Target, a DUF1257 domain-containing protein from an Armatimonadota bacterium: MSRYVMVKTQLRDLRLLRETLQGMGCSVQEGAAVRLMAGERRADLVAQTPAGSVGFVQAGEDVRAVGMEELLRREAFRRFLEQVTQQYARRQVMAEAERAGYRLVEETVEADNTIRLVVRRW

Starting antibody Fv: VH: EVQLVQSGAEVKKPGDSLKISCKGSGYTFTDYWIGWVRQKPGKGLEWMGIIYPDDSDTRYSPSSLGQVSISVDKSISTAYLQWSSLKASDTAMYYCARQRDDEFYYDLTYDLEYWGQGTLVTVSS VL: QSVLTQPPSVSAAPGQKVTISCSGSNSNIGENYVSWYQQLPETAPKLLIYENSKRPSGIPDRFSGSKSGTSATLGITGLQTGDEADYYCGTDGDNVSTQVFGTGTKVTVL

The two are predicted to dock like this:
Amino acid sequence: MSRYVMVKTQLRDLRLLRETLQGMGCSVQEGAAVRLMAGERRADLVAQTPAGSVGFVQAGEDVRAVGMEELLRREAFRRFLEQVTQQYARRQVMAEAERAGYRLVEETVEADNTIRLVVRRW
Amino acid sequence: EVQLVQSGAEVKKPGDSLKISCKGSGYTFTDYWIGWVRQKPGKGLEWMGIIYPDDSDTRYSPSSLGQVSISVDKSISTAYLQWSSLKASDTAMYYCARQRDDEFYYDLTYDLEYWGQGTLVTVSS
Amino acid sequence: QSVLTQPPSVSAAPGQKVTISCSGSNSNIGENYVSWYQQLPETAPKLLIYENSKRPSGIPDRFSGSKSGTSATLGITGLQTGDEADYYCGTDGDNVSTQVFGTGTKVTVL
Repeated sequence: MSRYVMVKTQLRDLRLLRETLQGMGCSVQEGAAVRLMAGERRADLVAQTPAGSVGFVQAGEDVRAVGMEELLRREAFRRFLEQVTQQYARRQVMAEAERAGYRLVEETVEADNTIRLVVRRW
Repeated sequence: EVQLVQSGAEVKKPGDSLKISCKGSGYTFTDYWIGWVRQKPGKGLEWMGIIYPDDSDTRYSPSSLGQVSISVDKSISTAYLQWSSLKASDTAMYYCARQRDDEFYYDLTYDLEYWGQGTLVTVSS
Repeated sequence: QSVLTQPPSVSAAPGQKVTISCSGSNSNIGENYVSWYQQLPETAPKLLIYENSKRPSGIPDRFSGSKSGTSATLGITGLQTGDEADYYCGTDGDNVSTQVFGTGTKVTVL
């Protein structure tokens, strides 16, 4: 009935993902198991989230979310993953800006959940 | 463009076997779930099941489980719905449909965006 | 298994607004995204709304969707004769491996 599934994400870097999840208030374990009805599966990261326990696995260049199908199909999980992706992208942009010598000056969240960042050269 | 073209109408008798087809084109056939939906005369839509062509992972509604078989032939981008012994109550329009594109959830989004034209199956003695 | 209950029919004059309810349970509508499908007479269904309120390309914004608790609603404003059709909600069934359609609502334009 329930099965273990992997879901593609736009995420690519596990270290950046871990930082993103921690910044959102999730507890994160590295190299841990995700509990399933038919046993356990290993994941590179396991996060305890408001939507439940979710694993993440590096599959080549892509990071995949892993877990029980009924969890990953729920609206709460889909909204959570959208938030993770948004915050992940924010961190990626900030890391690139810092490498180019910029600093964050202003941040706003738009009505459509788009994050606007204003950066300036230091 | 995404297209799903179904096999033609069928007139059958109770006890006959039948296999109807749904050929997908304009996309990578193995990347998307294909679902089957039936509509009995004068009635609403009834979800029958869904198959992921890459590995043939197949899910059935309770009413369809053990009553029909869903399968694919990846080499010709075709999904099938098959009965071993038709009943009069199998008279219906049968649609195939492909799952909606989803950036994150293409494996788990069972919303049906692209629909075939339907195959009318009539079973009468 | 879960049942998604819709009114059998609704009607209004051209230009008016109609709403169609879809009542379920926490385990289906409450926890999962809701879709809506339009079926014009003698045609295949067409995806009208997904993820409670989003419209596929080509669906005009006079079609809207919303969800509250265990109930979802499709709204149609500026009703046109071409909107005369059957409308179905859809979501996960009680079994995560299955989907379920609502009972269907016939919209009649007076």

The site combined the target's strand around Val7 and Lys8, nearby Arg3 and Gln10, and a highly charged, largely helical stretch from Glu69 to Leu81. Binder residues are marked HC (heavy chain) or LC (light chain), numbered sequentially along each chain; unmarked residues are the target's. All complexes were modeled and all outcomes predicted, with nothing measured.

## Variant 1

The predicted affinity conferred by HC Asp57 to Gly, HC Thr109 to Leu and HC Tyr110 to Gly trailed far behind that of the parent sequence. No reliable pose emerged. HC Asp57 had formed a salt bridge with Arg3, while HC Tyr110 had hydrogen-bonded to Glu69 and rested against Arg73. Glycine could supply none of this, a plausible cause. HC Thr109 had only grazed Arg78.

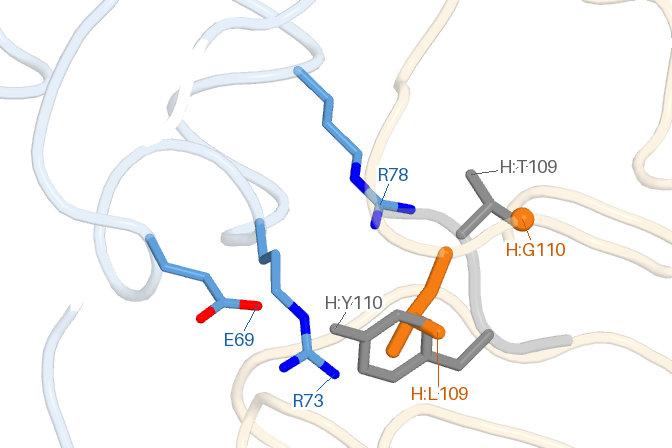
HC Thr109 to Leu and HC Tyr110 to Gly near Glu69, Arg73 and Arg78, with old side chains gray, new ones orange and target residues blue. Only one of the repeated predictions is pictured each time, with dashes for its possible hydrogen bonds; a bond that most other predictions lack is treated as absent in the text.

## Variant 2

The verdict on HC Tyr105 to Thr with HC Tyr110 to Met was essentially unchanged predicted binding. HC Thr105 kept contact with Leu81 but lost Arg78, including a hydrogen bond to its backbone. HC Met110 gave up the Glu69 bond but still lay against Arg73, suggesting that packing mattered more there. The parent sequence was retained.

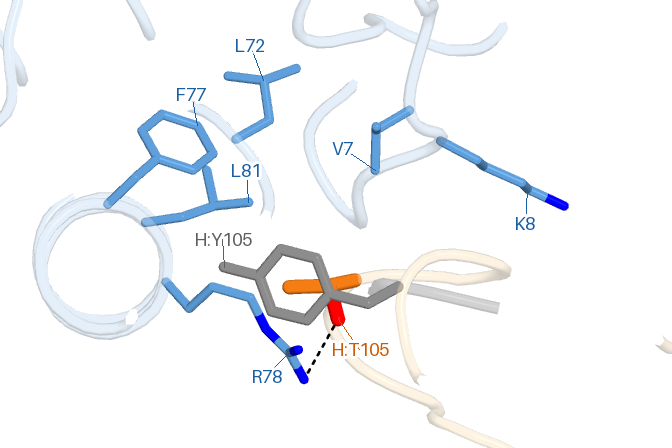
HC Tyr105 to Thr beside Val7, Arg78 and Leu81.

## Variant 3

For the variant with LC Tyr33 to Asn and LC Ser97 to Lys, predicted binding deteriorated sharply. The complex could not be modeled with confidence. The tyrosine ring had lain against Glu75 and Arg78, a surface asparagine was probably too small to cover. LC Ser97 had merely brushed Glu69.

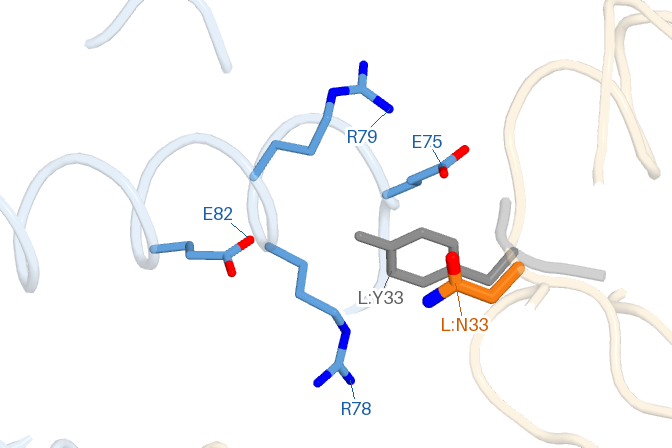
LC Tyr33 to Asn near Glu75 and Arg78.

## Variant 4

In terms of predicted binding, HC Thr109 to Ile with LC Tyr33 to Lys was a large step backward. Again there was no dependable pose. Lysine lacked the flat ring and may have been repelled by Arg78, although a bulkier residue at HC position 109, also present in variant 1, could have contributed.

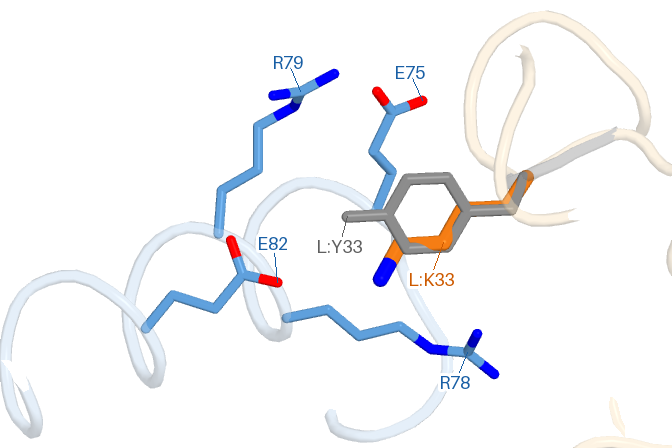
LC Tyr33 to Lys, overlaid on the parent pose, near Glu75 and Arg78.

## Variant 5

HC Tyr106 to His and LC Gln99 to Thr yielded a much tighter predicted binder, which became the parent sequence. Neither new residue contacted the target steadily, whereas the tyrosine had leaned on Lys8 and the glutamine had grazed Arg73. The benefit therefore seemed indirect: HC Phe104 now packed against Lys8 and made a backbone-to-backbone hydrogen bond with it, and LC Glu51 gained a salt bridge to Arg78. Some contacts of HC Tyr105 and HC Leu108 were lost.

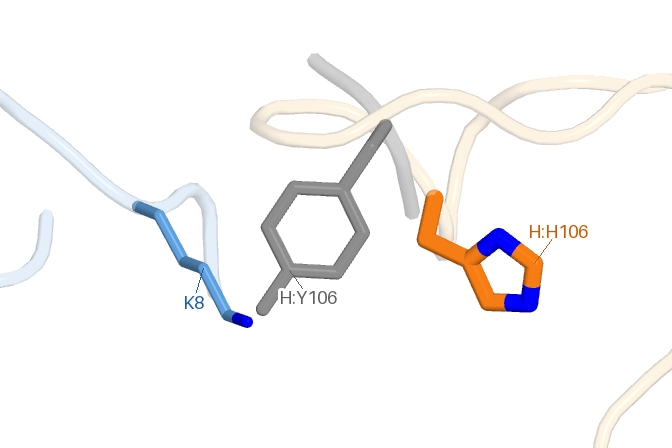
HC Tyr106 to His beside Lys8.

## Variant 6

Following HC Arg59 to Ser and HC Asp107 to Gly, the modeled complex was far less stable. Serine lost the salt bridge to Glu69, though it also removed a positive charge near Arg3. Glycine lost the aspartate's packing on Val5 and its backbone hydrogen bond to Arg3, and may have loosened the loop. A new salt bridge from HC Asp102 to Arg78 did not compensate.

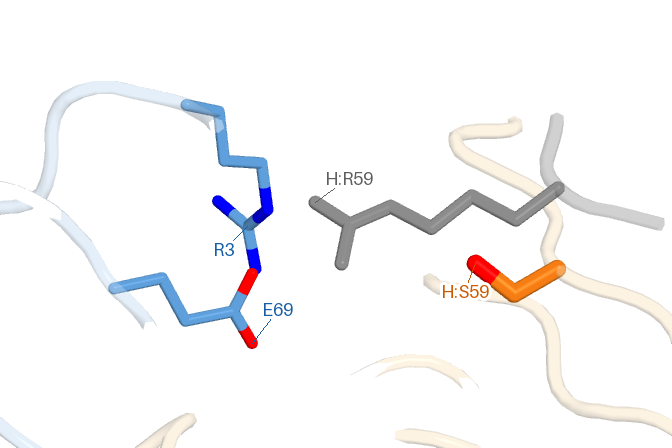
HC Arg59 to Ser near Arg3 and Glu69.

## Variant 7

The computed affinity conferred by HC Glu103 to Asp, HC Phe104 to Asp and LC Val96 to Gly fell far below the parent's. The phenylalanine had covered Lys8, Thr9 and Gln10; aspartate scarcely reached them and lost the backbone bond to Lys8, probably a major cost. HC position 103 stayed peripheral, while LC Gly96 gained a backbone hydrogen bond to Arg73.

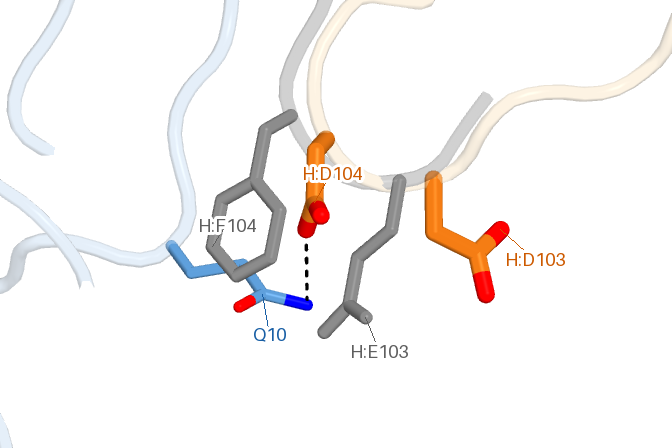
HC Phe104 to Asp and HC Glu103 to Asp near Gln10, with the parent overlaid on the new pose.

## Variant 8

The verdict on HC Asp107 to Thr with HC Leu108 to Asn was greatly reduced predicted binding. Threonine made no lasting contact. The leucine had nestled among Val5, Glu69, Leu72 and Arg73, but asparagine engaged only Arg73, suggesting that a polar group suited this partly hydrophobic patch poorly. The pose shifted, and HC Phe104 lost hold of Lys8.

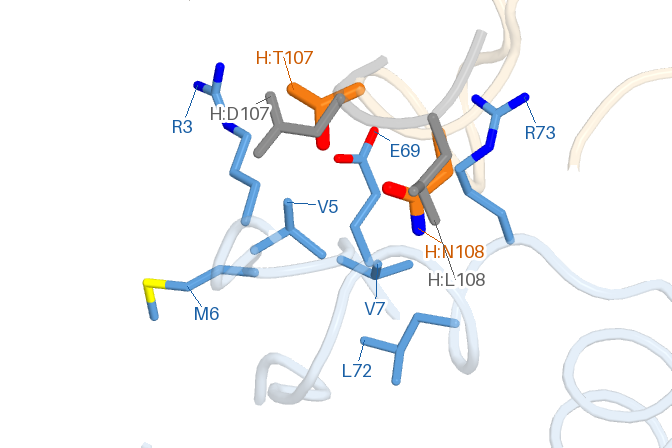
HC Leu108 to Asn and HC Asp107 to Thr among Arg3, Val5, Glu69, Leu72 and Arg73.

## Variant 9

For the variant with HC His106 to Tyr and LC Val96 to Gly, predicted binding deteriorated greatly. The restored tyrosine leaned on Lys8 again and the glycine backbone bonded to Arg73, but like charges drew close: HC Arg100 to Arg78, and LC Glu51 to Glu82. The result was consistent with a preference for histidine, though LC Gly96 had also featured in the poor variant 7.

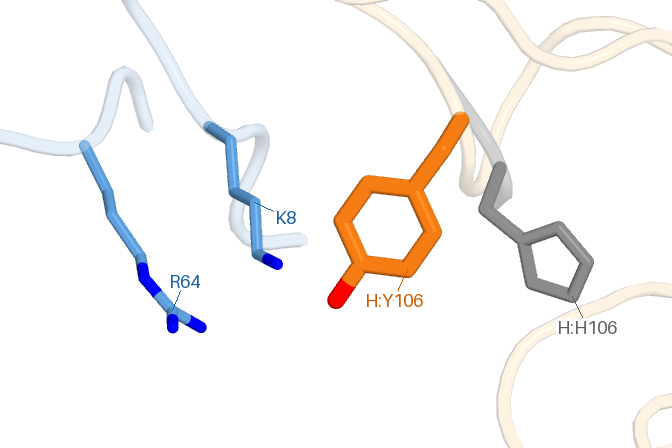
HC His106 to Tyr near Lys8 and Arg64.

## Variant 10

In terms of expected binding, LC Glu31 to Gln with LC Gly93 to Arg was a step backward. Glutamine kept the packing on Arg74 and the backbone bond to Glu75, but reduced the Arg74 salt bridge to a hydrogen bond. The arginine found no steady partner where glycine had grazed Arg73. Both mutations made the binder more positive near target arginines, which was probably unfavorable. HC Phe104 also lost Lys8.

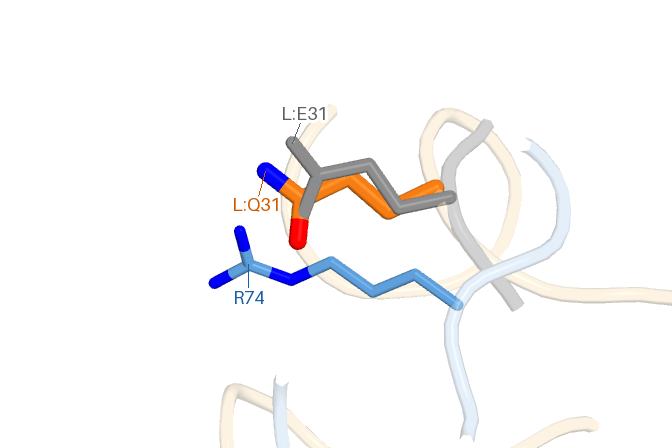
LC Glu31 to Gln beside Arg74.

## Variant 11

HC Phe104 to Asp and HC Asp107 to Phe yielded a looser predicted binder. This time HC Asp104 held Lys8, backbone bond included, but still lost the packing on Thr9 and Gln10. HC Phe107 kept Val5 without the bond to Arg3, and the LC Glu31 salt bridge disappeared. New salt bridges from HC Asp55 to Arg3 and HC Glu103 to Lys8 may have limited the damage.

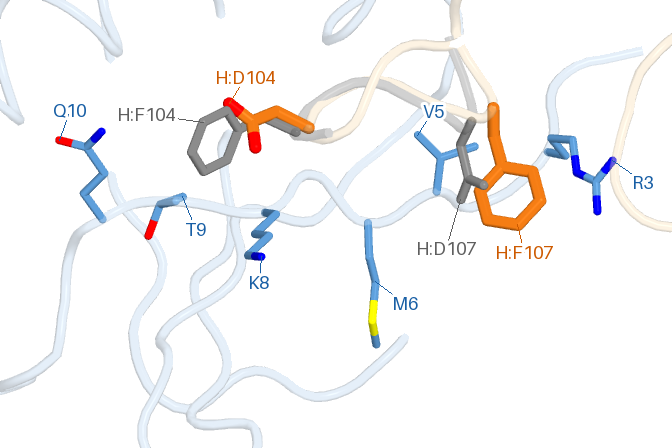
HC Phe104 to Asp and HC Asp107 to Phe along Arg3, Val5, Lys8, Thr9 and Gln10.

## Variant 12

Following HC Leu108 to Asp and HC Tyr110 to Glu, the complex was predicted to be much less stable. No credible pose was found. Carboxylates replaced both the leucine contacting Val5 and Leu72 and the tyrosine that hydrogen-bonded to Arg3 and Glu69. Burying charge beside acidic Glu69 was a likely penalty.

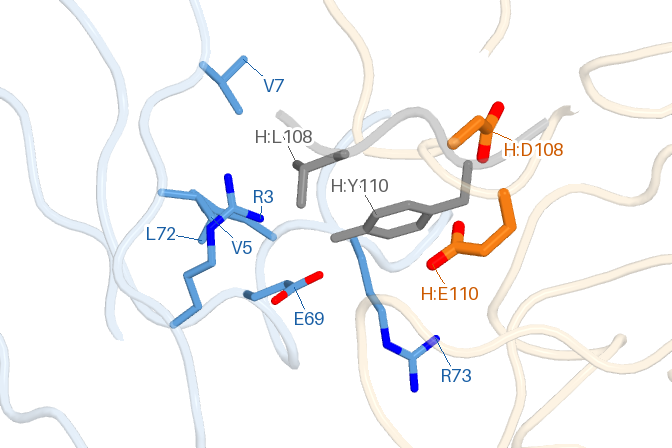
HC Leu108 to Asp and HC Tyr110 to Glu, overlaid on the parent pose, near Val5, Glu69, Leu72 and Arg73.

## Variant 13

The predicted affinity conferred by HC Glu103 to Phe, HC Phe104 to Tyr and LC Thr99 to Leu exceeded the parent's, and all three were carried forward. HC Phe103 packed against Lys8, which glutamate had hardly reached. HC Tyr104 preserved the old ring's contacts and added a hydrogen bond to Gln10. LC position 99 remained out of steady contact. Fuller coverage of the strand was a plausible explanation, though no mutation was tested alone.

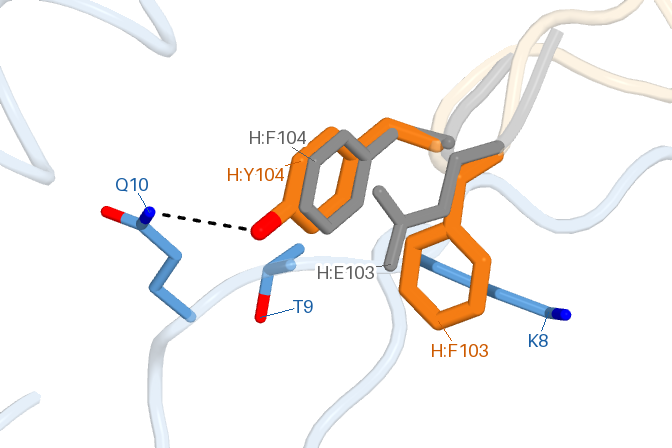
HC Phe104 to Tyr and HC Glu103 to Phe beside Lys8, Thr9 and Gln10.

## Variant 14

The verdict on HC Trp33 to Ala with HC Leu108 to Val was improved predicted binding, and both were kept. Alanine gave up a marginal contact with Arg3, and valine retained only Arg73 of the leucine's partners. Meanwhile HC Tyr105 gained packing on Leu81, and HC Tyr110 on Arg73. Smaller side chains may have let the loop settle, but the contacts did not clearly explain the gain.

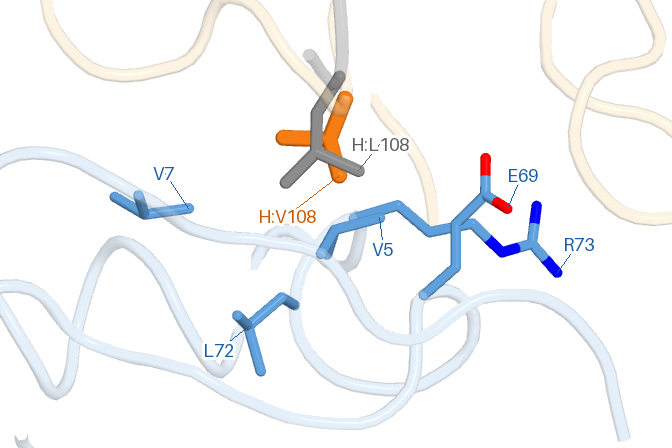
HC Leu108 to Val among Val5, Val7, Glu69, Leu72 and Arg73.

## The resulting design

Variant 14 was the best overall, with a confidently modeled interface and far better predicted binding than the starting Fv: VH: EVQLVQSGAEVKKPGDSLKISCKGSGYTFTDYAIGWVRQKPGKGLEWMGIIYPDDSDTRYSPSSLGQVSISVDKSISTAYLQWSSLKASDTAMYYCARQRDDFYYHDVTYDLEYWGQGTLVTVSS VL: QSVLTQPPSVSAAPGQKVTISCSGSNSNIGENYVSWYQQLPETAPKLLIYENSKRPSGIPDRFSGSKSGTSATLGITGLQTGDEADYYCGTDGDNVSTLVFGTGTKVTVL

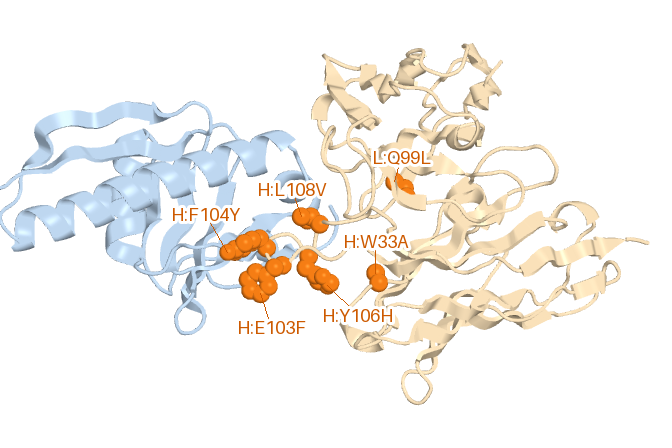
The final complex, with the target pale blue, the binder pale orange and side chains differing from the start as orange spheres.

The predictions favored aromatic residues at HC positions 103 and 104, covering Lys8 to Gln10 with a backbone bond to Lys8. Behind them, the best design had histidine at HC 106, aspartate at HC 107 against Val5 and Met6, and a nonpolar residue at HC 108 against Arg73. HC Tyr105 and HC Tyr110 added packing, though threonine and methionine, respectively, were tolerated together.

Around this loop, the models favored matched charges: HC Asp57 with Arg3, HC Arg59 with Glu69, LC Glu31 with Arg74, LC Glu51 with Arg78, LC Lys67 with Glu75 and LC Asp92 with Arg73. They also favored keeping the LC Tyr33 ring over Glu75 and Arg78.

Because mutations always came in groups, the cautions remained inferences. The predictions disfavored aspartate at HC 104, polar or acidic residues at HC 108, glycine or glutamate at HC 110, glycine at LC 96, and added positive charge near the target's arginines.